# Fitting a minibinder to a WH1 domain

The target is a WH1 domain-containing protein from flowering plants (Mesangiospermae), possibly just one domain of it.

Target sequence: MPPPPPTNGGKLTPNLAMDAEGTRLLNLTVLQRLDPAVEDILITAAHVTLYDFNIDLNQWSRKDVEGSLFVVKRNTQPRFQFIVMNRRNTDNLVEDLLSDFEYELQPPYLLYRNAAQEVNGIWFYNQQDCDAVANLFGRILNAYARVPPKAKVPSTKRFFSPRLYMGVVLIDLC

Starting binder, a 64-residue minibinder: MKKKMTAAERSVRNAIYDLAFGYLDEEGYNYVVRLLKEMGDEELLRLFTELYNRLKARRRRRRQ

Predicted complex (target, then binder):
Amino acid sequence: MPPPPPTNGGKLTPNLAMDAEGTRLLNLTVLQRLDPAVEDILITAAHVTLYDFNIDLNQWSRKDVEGSLFVVKRNTQPRFQFIVMNRRNTDNLVEDLLSDFEYELQPPYLLYRNAAQEVNGIWFYNQQDCDAVANLFGRILNAYARVPPKAKVPSTKRFFSPRLYMGVVLIDLC
Amino acid sequence: MKKKMTAAERSVRNAIYDLAFGYLDEEGYNYVVRLLKEMGDEELLRLFTELYNRLKARRRRRRQ
Repeated sequence: MPPPPPTNGGKLTPNLAMDAEGTRLLNLTVLQRLDPAVEDILITAAHVTLYDFNIDLNQWSRKDVEGSLFVVKRNTQPRFQFIVMNRRNTDNLVEDLLSDFEYELQPPYLLYRNAAQEVNGIWFYNQQDCDAVANLFGRILNAYARVPPKAKVPSTKRFFSPRLYMGVVLIDLC
Repeated sequence: MKKKMTAAERSVRNAIYDLAFGYLDEEGYNYVVRLLKEMGDEELLRLFTELYNRLKARRRRRRQ
């Protein structure tokens, strides 16, 4: 099993337990200034790094996106998004969590396909955040379905073979 | 999500991250307080200053 990719520019050591609710409220307030439709933060991942997958080269590359990730509920469409408050540049990452959103949990990575059909990987500094975000994605998608059917198409699983490719990304980025 | 963030808004975003991770020093705090006052956002200013002071007090107790 390949090792997780290293974080670049991220802070590795601080203990955030000191005031999580105060921090959440500040972040919610900022998010609402950027997008007044944001109603609430459902979950926070302390720190993530984003990667994209180049299908032609069969390689992962680091995206210029790194920071805290927030899964939010909005009061208009799209009802759910996740946002990375990007510390690398001026452009935050915003992804719609629509009913056809595709993801696969490969700890410490979460793989997904965005609305533009791009395949991305999220590396989580904190493994518990990875598990919690993946769980929440599942709950959001189930809420869209409003049904407990198991009509998931198994063939989409092979589309994401991330463990080998994430190992290659570590080599390629160095 | 809406339009691009201003430089002041990005500085506030980054300061909240730094505050949460324990990396925001007094110089950075004072700068961000000035930005929030110039933006006229009294609610965000109040929340930011209150959190900073609570976290600062907790660090002093840990140092004894």

The target's site includes a helical stretch from G22 to L34, the strand residues I83 and V94, and loops around L12–D19, A46–H47 and M85–N92. All structures and outcomes here come from a model's predictions, and none is measured.

Each mutant is compared with the reference, the best design so far, which is initially the starting binder. Changes are always in the binder. They arrive in groups, so explanations are inferences and no single change can take the credit or blame.

## Helices 1 and 3 against the target

Problem: Binder D41 forms a salt bridge with target R33, and L44 rests on target T29 and V30. What does D41S+L44D do?

Solution: Predicted affinity is much lower. S41 hydrogen-bonds to R33, while D44 bonds to T29 and pairs with R33 but leaves V30. The new polar contacts probably cannot replace leucine's nonpolar cover. Binder M1 also loses several contacts.

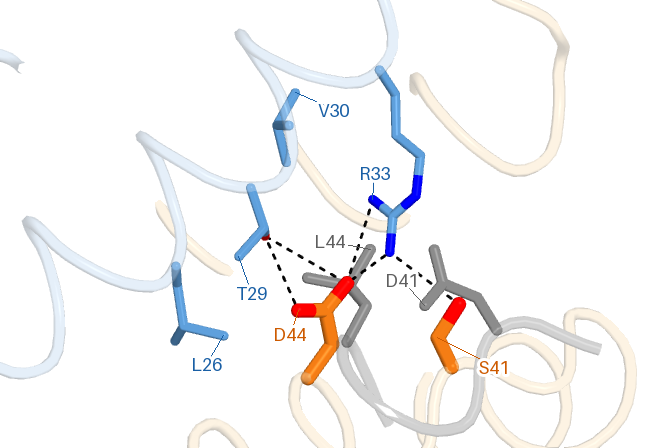
L44D+D41S, with old side chains gray, new ones orange, and target L26, T29, V30 and R33 blue. Only one of the repeated predictions is pictured each time, with dashes for its possible hydrogen bonds; the description keeps to bonds found in a majority of the models.

Problem: F21, in helix 1, lies against target L16 and A46. How does F21R+L44Y fare?

Solution: The calculation strongly disfavors it and finds no reliable binding arrangement. A charge beside nonpolar residues, or a bulky ring at 44, may be to blame.

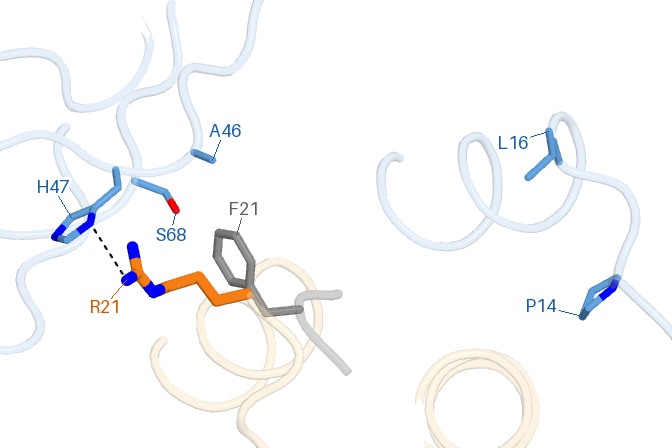
F21R near target P14, L16, A46 and H47.

Problem: R10 touches target T90, Y17 hydrogen-bonds to target H47 and lies against H47 and R87, and E43 pairs with R33. What follows from R10K+Y17A+E43V?

Solution: The modelled interface deteriorates sharply. K10 gains contacts with R87 and N89, but A17 and V43 only graze the target. Losing tyrosine's ring and hydroxyl is a plausible cost.

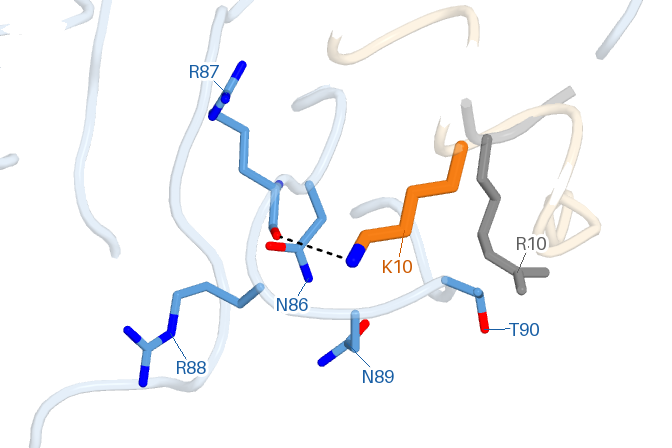
R10K beside the target loop from N86 to T90.

Problem: With R10 on target T90 and L51 against target D19 and G22, what is the effect of R10F+L51T?

Solution: Predicted affinity is higher, and this mutant becomes the reference. F10 spreads across target R87, N89 and T90, while T51 sits on G22 and L26. The ring may offer the loop a broad face, and the shorter threonine may fit closely against the target helix.

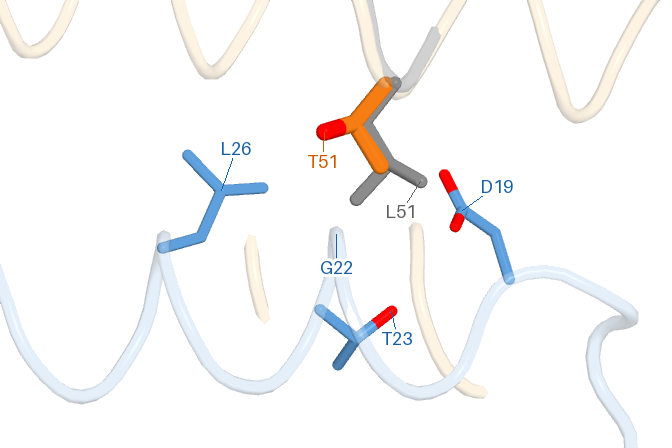
L51T beside target D19, G22, T23 and L26.

## The binder's loops and helix flanks

Problem: K3 has no stable partner, Y23 touches target K11, and L47 lies on target L26 and T29. Does K3R+Y23E+L47Q matter?

Solution: Predicted affinity is essentially unchanged, so the reference stays. R3 reaches target R33 and L34, E23 touches T13, and Q47 keeps L26 while bonding to T29. These gains may be offset by contacts that binder M1 loses.

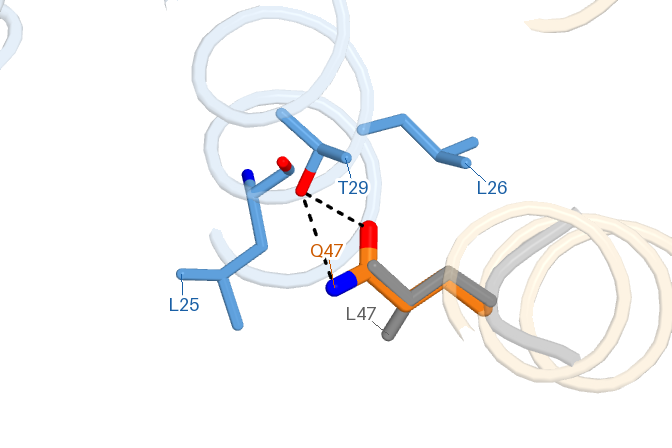
L47Q near target L25, L26 and T29.

Problem: N14 has a backbone hydrogen bond to target R87, F48 brushes target L26, and L55 covers target M18 and D19. What about N14Q+F48Y+L55R?

Solution: The calculation disfavors it. Q14 engages R87 more fully, and Y48 and R55 keep their predecessors' partners, so the contacts do not explain the decline.

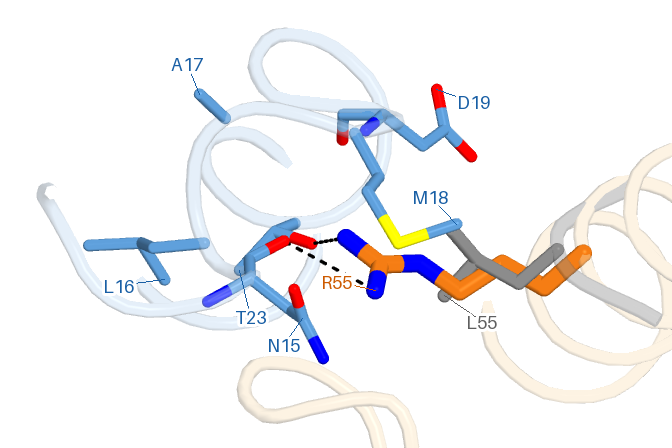
L55R near target M18, D19 and T23.

Problem: M5 touches target T90, A20 sits on target T23, and D41 pairs with R33. How does M5I+A20L+D41N compare?

Solution: The modelled interface deteriorates greatly, with no dependable placement of the binder. Crowding at 20 and the lost charge at 41 are both candidates.

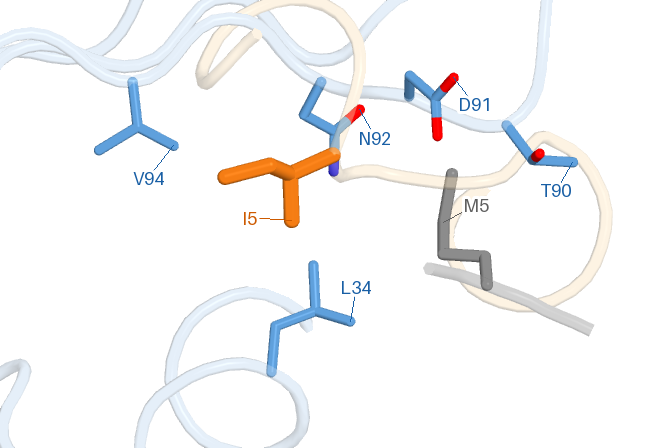
M5I, overlaid on the reference pose, near target L34, T90 and N92.

Problem: K3 is still unengaged, K4 bonds to target T90 and pairs with D91, and A20 meets T23. What does K3Y+K4R+A20S bring?

Solution: Predicted affinity is lower. R4 keeps only the D91 bridge, and S20 makes glancing contacts. Y3 bonds to target D35 and Q81 and covers V94, but binder M1 leaves I83 and V94, suggesting that the two compete for one patch.

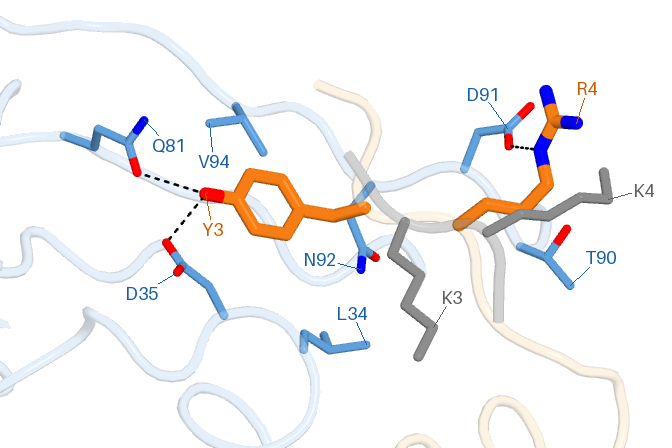
K3Y+K4R near target D35, Q81, D91 and V94.

## The target helix and the patch around I83

Problem: E43 pairs with target R33, L44 covers T29 and V30, and F48 skims L26. What happens with E43H+L44W+F48H?

Solution: It is heavily disfavored by the calculation, which settles on no trustworthy complex. Tryptophan may be too large for the space that leucine fills.

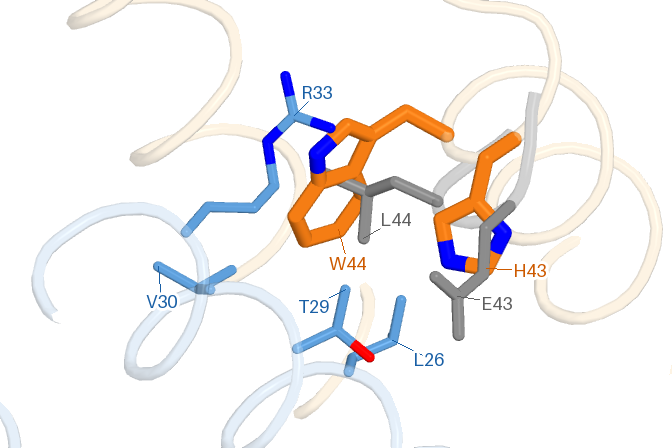
L44W+E43H near target L26, T29, V30 and R33.

Problem: M1 nestles among target L31, D35, I83 and V94, while L44 and L55 cover T29/V30 and M18/D19. Where does M1L+L44A+L55E lead?

Solution: Predicted affinity is far lower. All the new side chains make only faint contact, and binder E43 and L47 lose R33 and T29. Thinner nonpolar packing is the likely cause, and E55 also puts a negative charge near target D19.

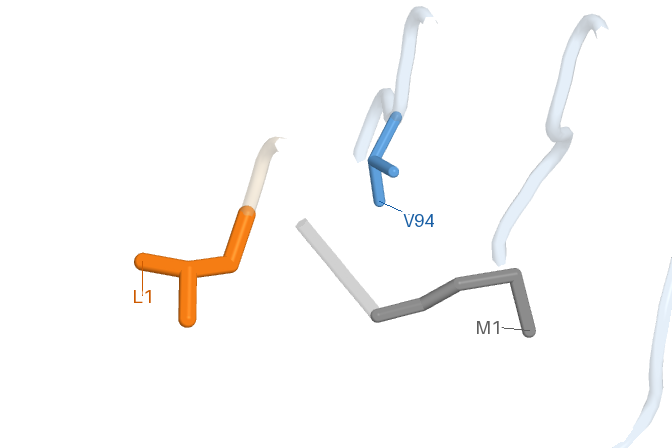
M1L near target V94, with the old binder overlaid on the new pose.

Problem: M1 occupies that same patch, binder G22 has no lasting contact, and R54 pairs with target D19. How does M1K+G22E+R54K perform?

Solution: The modelled interface deteriorates severely, and the binder's position becomes uncertain. Lysine may suit the largely nonpolar patch poorly, and replacing glycine could strain the binder's loop.

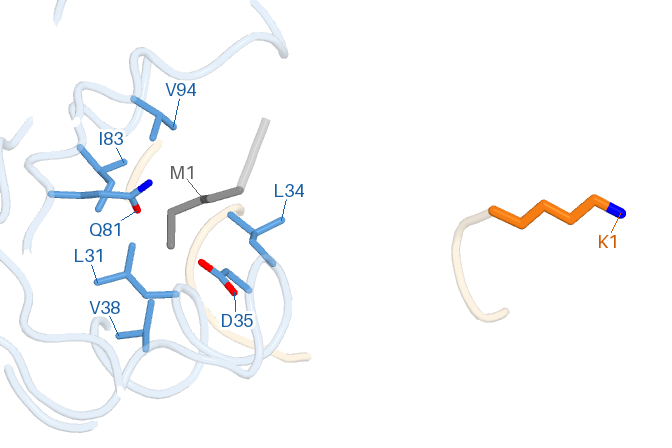
M1K, overlaid on the reference pose, near target L31, D35, I83 and V94.

Problem: I16 touches target L26, D41 pairs with R33, and L44 lies on T29 and V30. What results from I16L+D41N+L44F?

Solution: Predicted affinity is much lower. L16 and F44 both touch more of the target helix, but N41 has only a hydrogen bond to R33, and binder E43 and L47 lose R33 and T29. The larger ring may push helix 3 out of place.

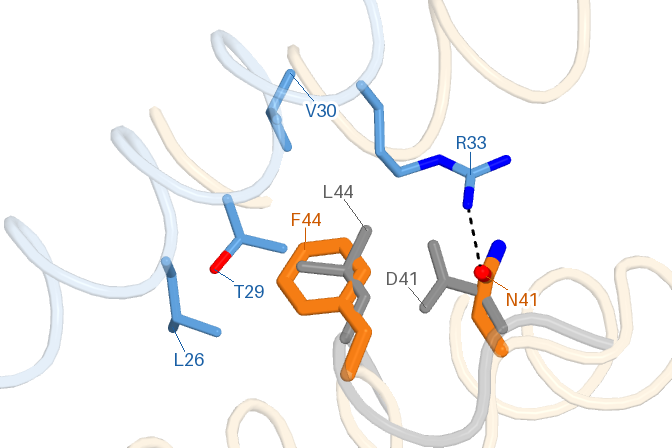
L44F+D41N beside target L26, T29, V30 and R33.

Problem: N14 bonds to target R87, A20 rests on T23, and D41 pairs with R33. What is the outcome of N14A+A20L+D41E?

Solution: The calculation disfavors it by a wide margin. E41 keeps the salt bridge and L20 adds target L16, while A14 lets go of R87. That loss or crowding at 20 could contribute, though the contacts hardly explain so large a drop.

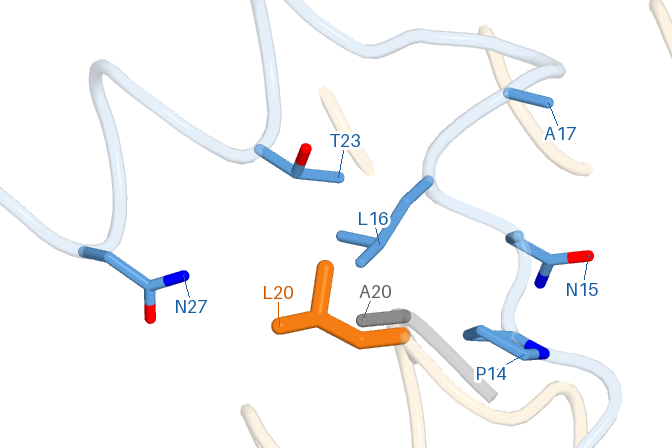
A20L near target P14, L16, T23 and N27.

Problem: Given M1 on target I83 and V94 and R54 paired with D19, what does M1Q+R54H do?

Solution: Predicted affinity is again far lower, and no convincing complex emerges. Glutamine is more polar than methionine, and histidine is shorter than arginine and mostly neutral, so either contact could suffer.

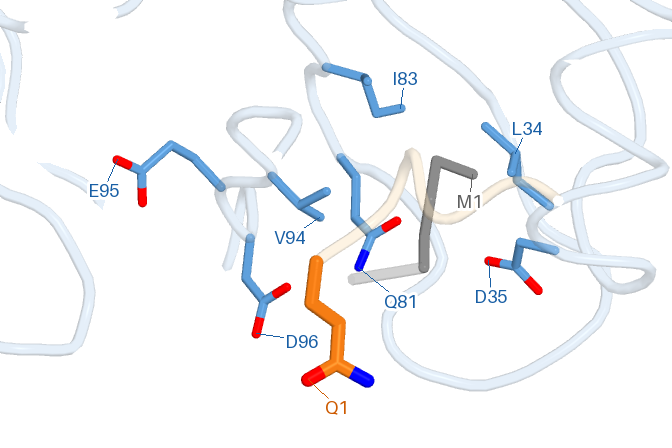
M1Q, overlaid on the reference pose, near target L34, D35, I83 and V94.

## Helix 1 and the loops at its ends

Problem: K4 engages target T90 and D91, F21 now lies on target P14 and A46, and T51 meets G22 and L26. How does K4G+F21L+T51V fare?

Solution: The modelled interface deteriorates markedly. G4 has no steady partner, L21 only brushes target L16, and V51 loses L26. These losses probably add up, with nothing to replace the D91 salt bridge.

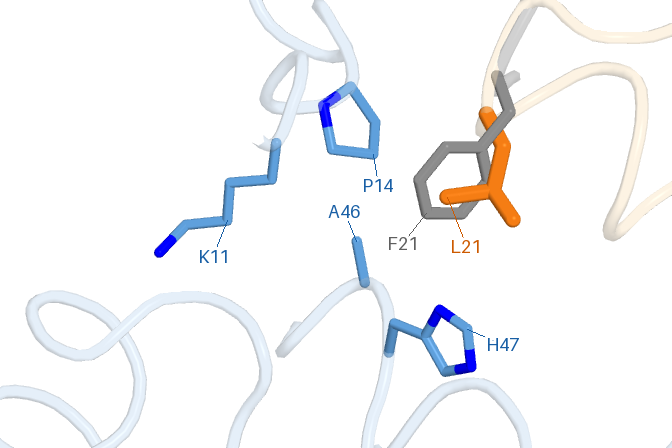
F21L near target K11, P14, A46 and H47.

Problem: F21 covers target P14 and A46, E43 pairs with R33, and R58 touches target M18 and bonds to its backbone. What follows from F21A+E43K+R58M?

Solution: The calculation favors it, making it the new reference. A21 contacts target T13 and P14, and binder Y17 and A20 also reach P14, suggesting that alanine lets this loop come closer. M58 keeps M18. K43 gives up the R33 bridge, which appears dispensable here.

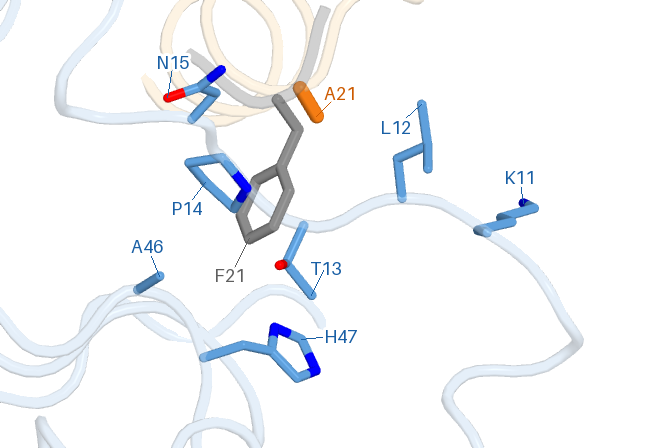
F21A near target L12, T13, P14 and A46.

Problem: K2 touches target L34 and shares a backbone hydrogen bond with it, K3 bonds to N92 and touches V94, and Y23 lies on target L12. What does K2M+K3R+Y23E do?

Solution: The modelled interface improves, and this mutant becomes the reference. M2 covers target L34, D35, I83 and V94, while R3 takes over the L34 backbone bond despite the nearby positive R33. E23 stays on L12, and binder E9 gains R33. The N-terminal loop seems to shift by one residue, seating the new methionine where M1 once lay. K3R+Y23E brought no gain earlier, which points toward K2M, but that mutant also carried L47Q and had a different reference.

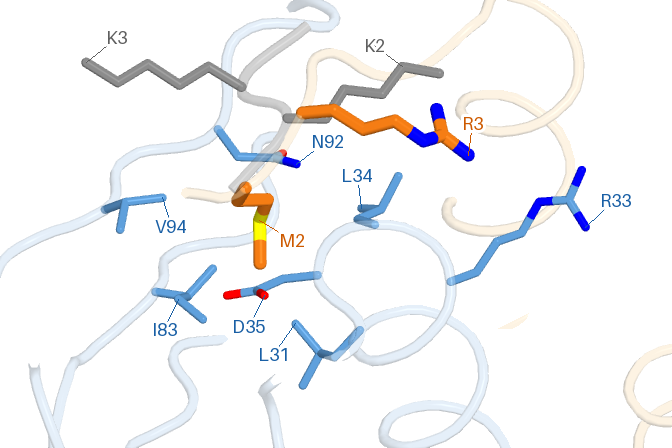
K3R+K2M near target R33, L34, I83 and V94, with the old binder overlaid on the new pose.

Problem: N14 grazes target R87, Y17 lies on P14, H47 and R87 and bonds to H47, and R62 touches M18. What is the effect of N14P+Y17H+R62L?

Solution: Predicted affinity is much lower. Binder P14 and L62 make no stable contact, H17 touches only lightly, and binder E9 and R13 lose their links to R33 and N92. Proline probably distorts helix 1, and histidine lacks tyrosine's reach.

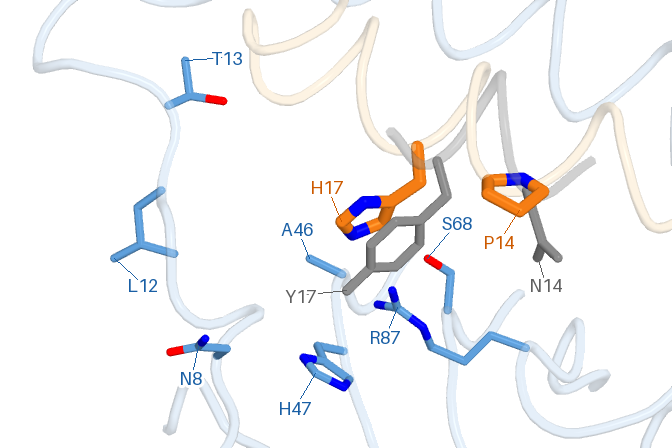
Y17H+N14P near target A46, H47, S68 and R87.

## The whole interface

The best design carries R10F+L51T, F21A+E43K+R58M and K2M+K3R+Y23E. Its predicted affinity is far higher than the starting binder's, and its interface is modelled with confidence.

Final sequence: MMRKMTAAEFSVRNAIYDLAAGELDEEGYNYVVRLLKEMGDEKLLRLFTETYNRLKAMRRRRRQ

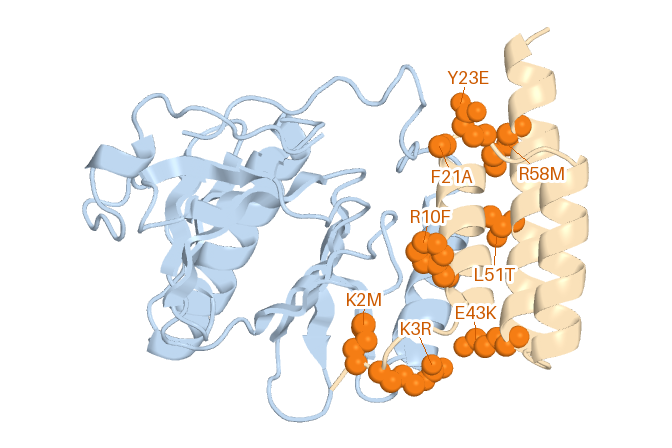
The final complex, with the target pale blue, the binder pale orange, and side chains that differ from the start as orange spheres.

The predictions favor a binder that covers the target helix with well-fitted, mostly nonpolar side chains: I16, L44, L47, F48 and the small T51. Every mutant replacing L44, whether with a smaller, charged or aromatic residue, is strongly disfavored, though each carries other changes. They also favor an N-terminal methionine, finally M2, on target I83 and V94, with L55 and M58 over target M18.

Along helix 1, the favored design places aromatic F10 on the target's R87–T90 loop, R13 against N86 and N92, and Y17 against H47. Small A20 and A21 leave room for target P14. It also keeps complementary charges, pairing binder K4 with target D91, D18 with R87, E9 and D41 with R33, and R54 with D19.

The calculations suggest avoiding polar replacements for the seated methionine, leucine at 20, a shortened side chain at 17 and proline within helix 1. Added contacts alone are a poor guide, since several mutants gain them and still have lower predicted affinity.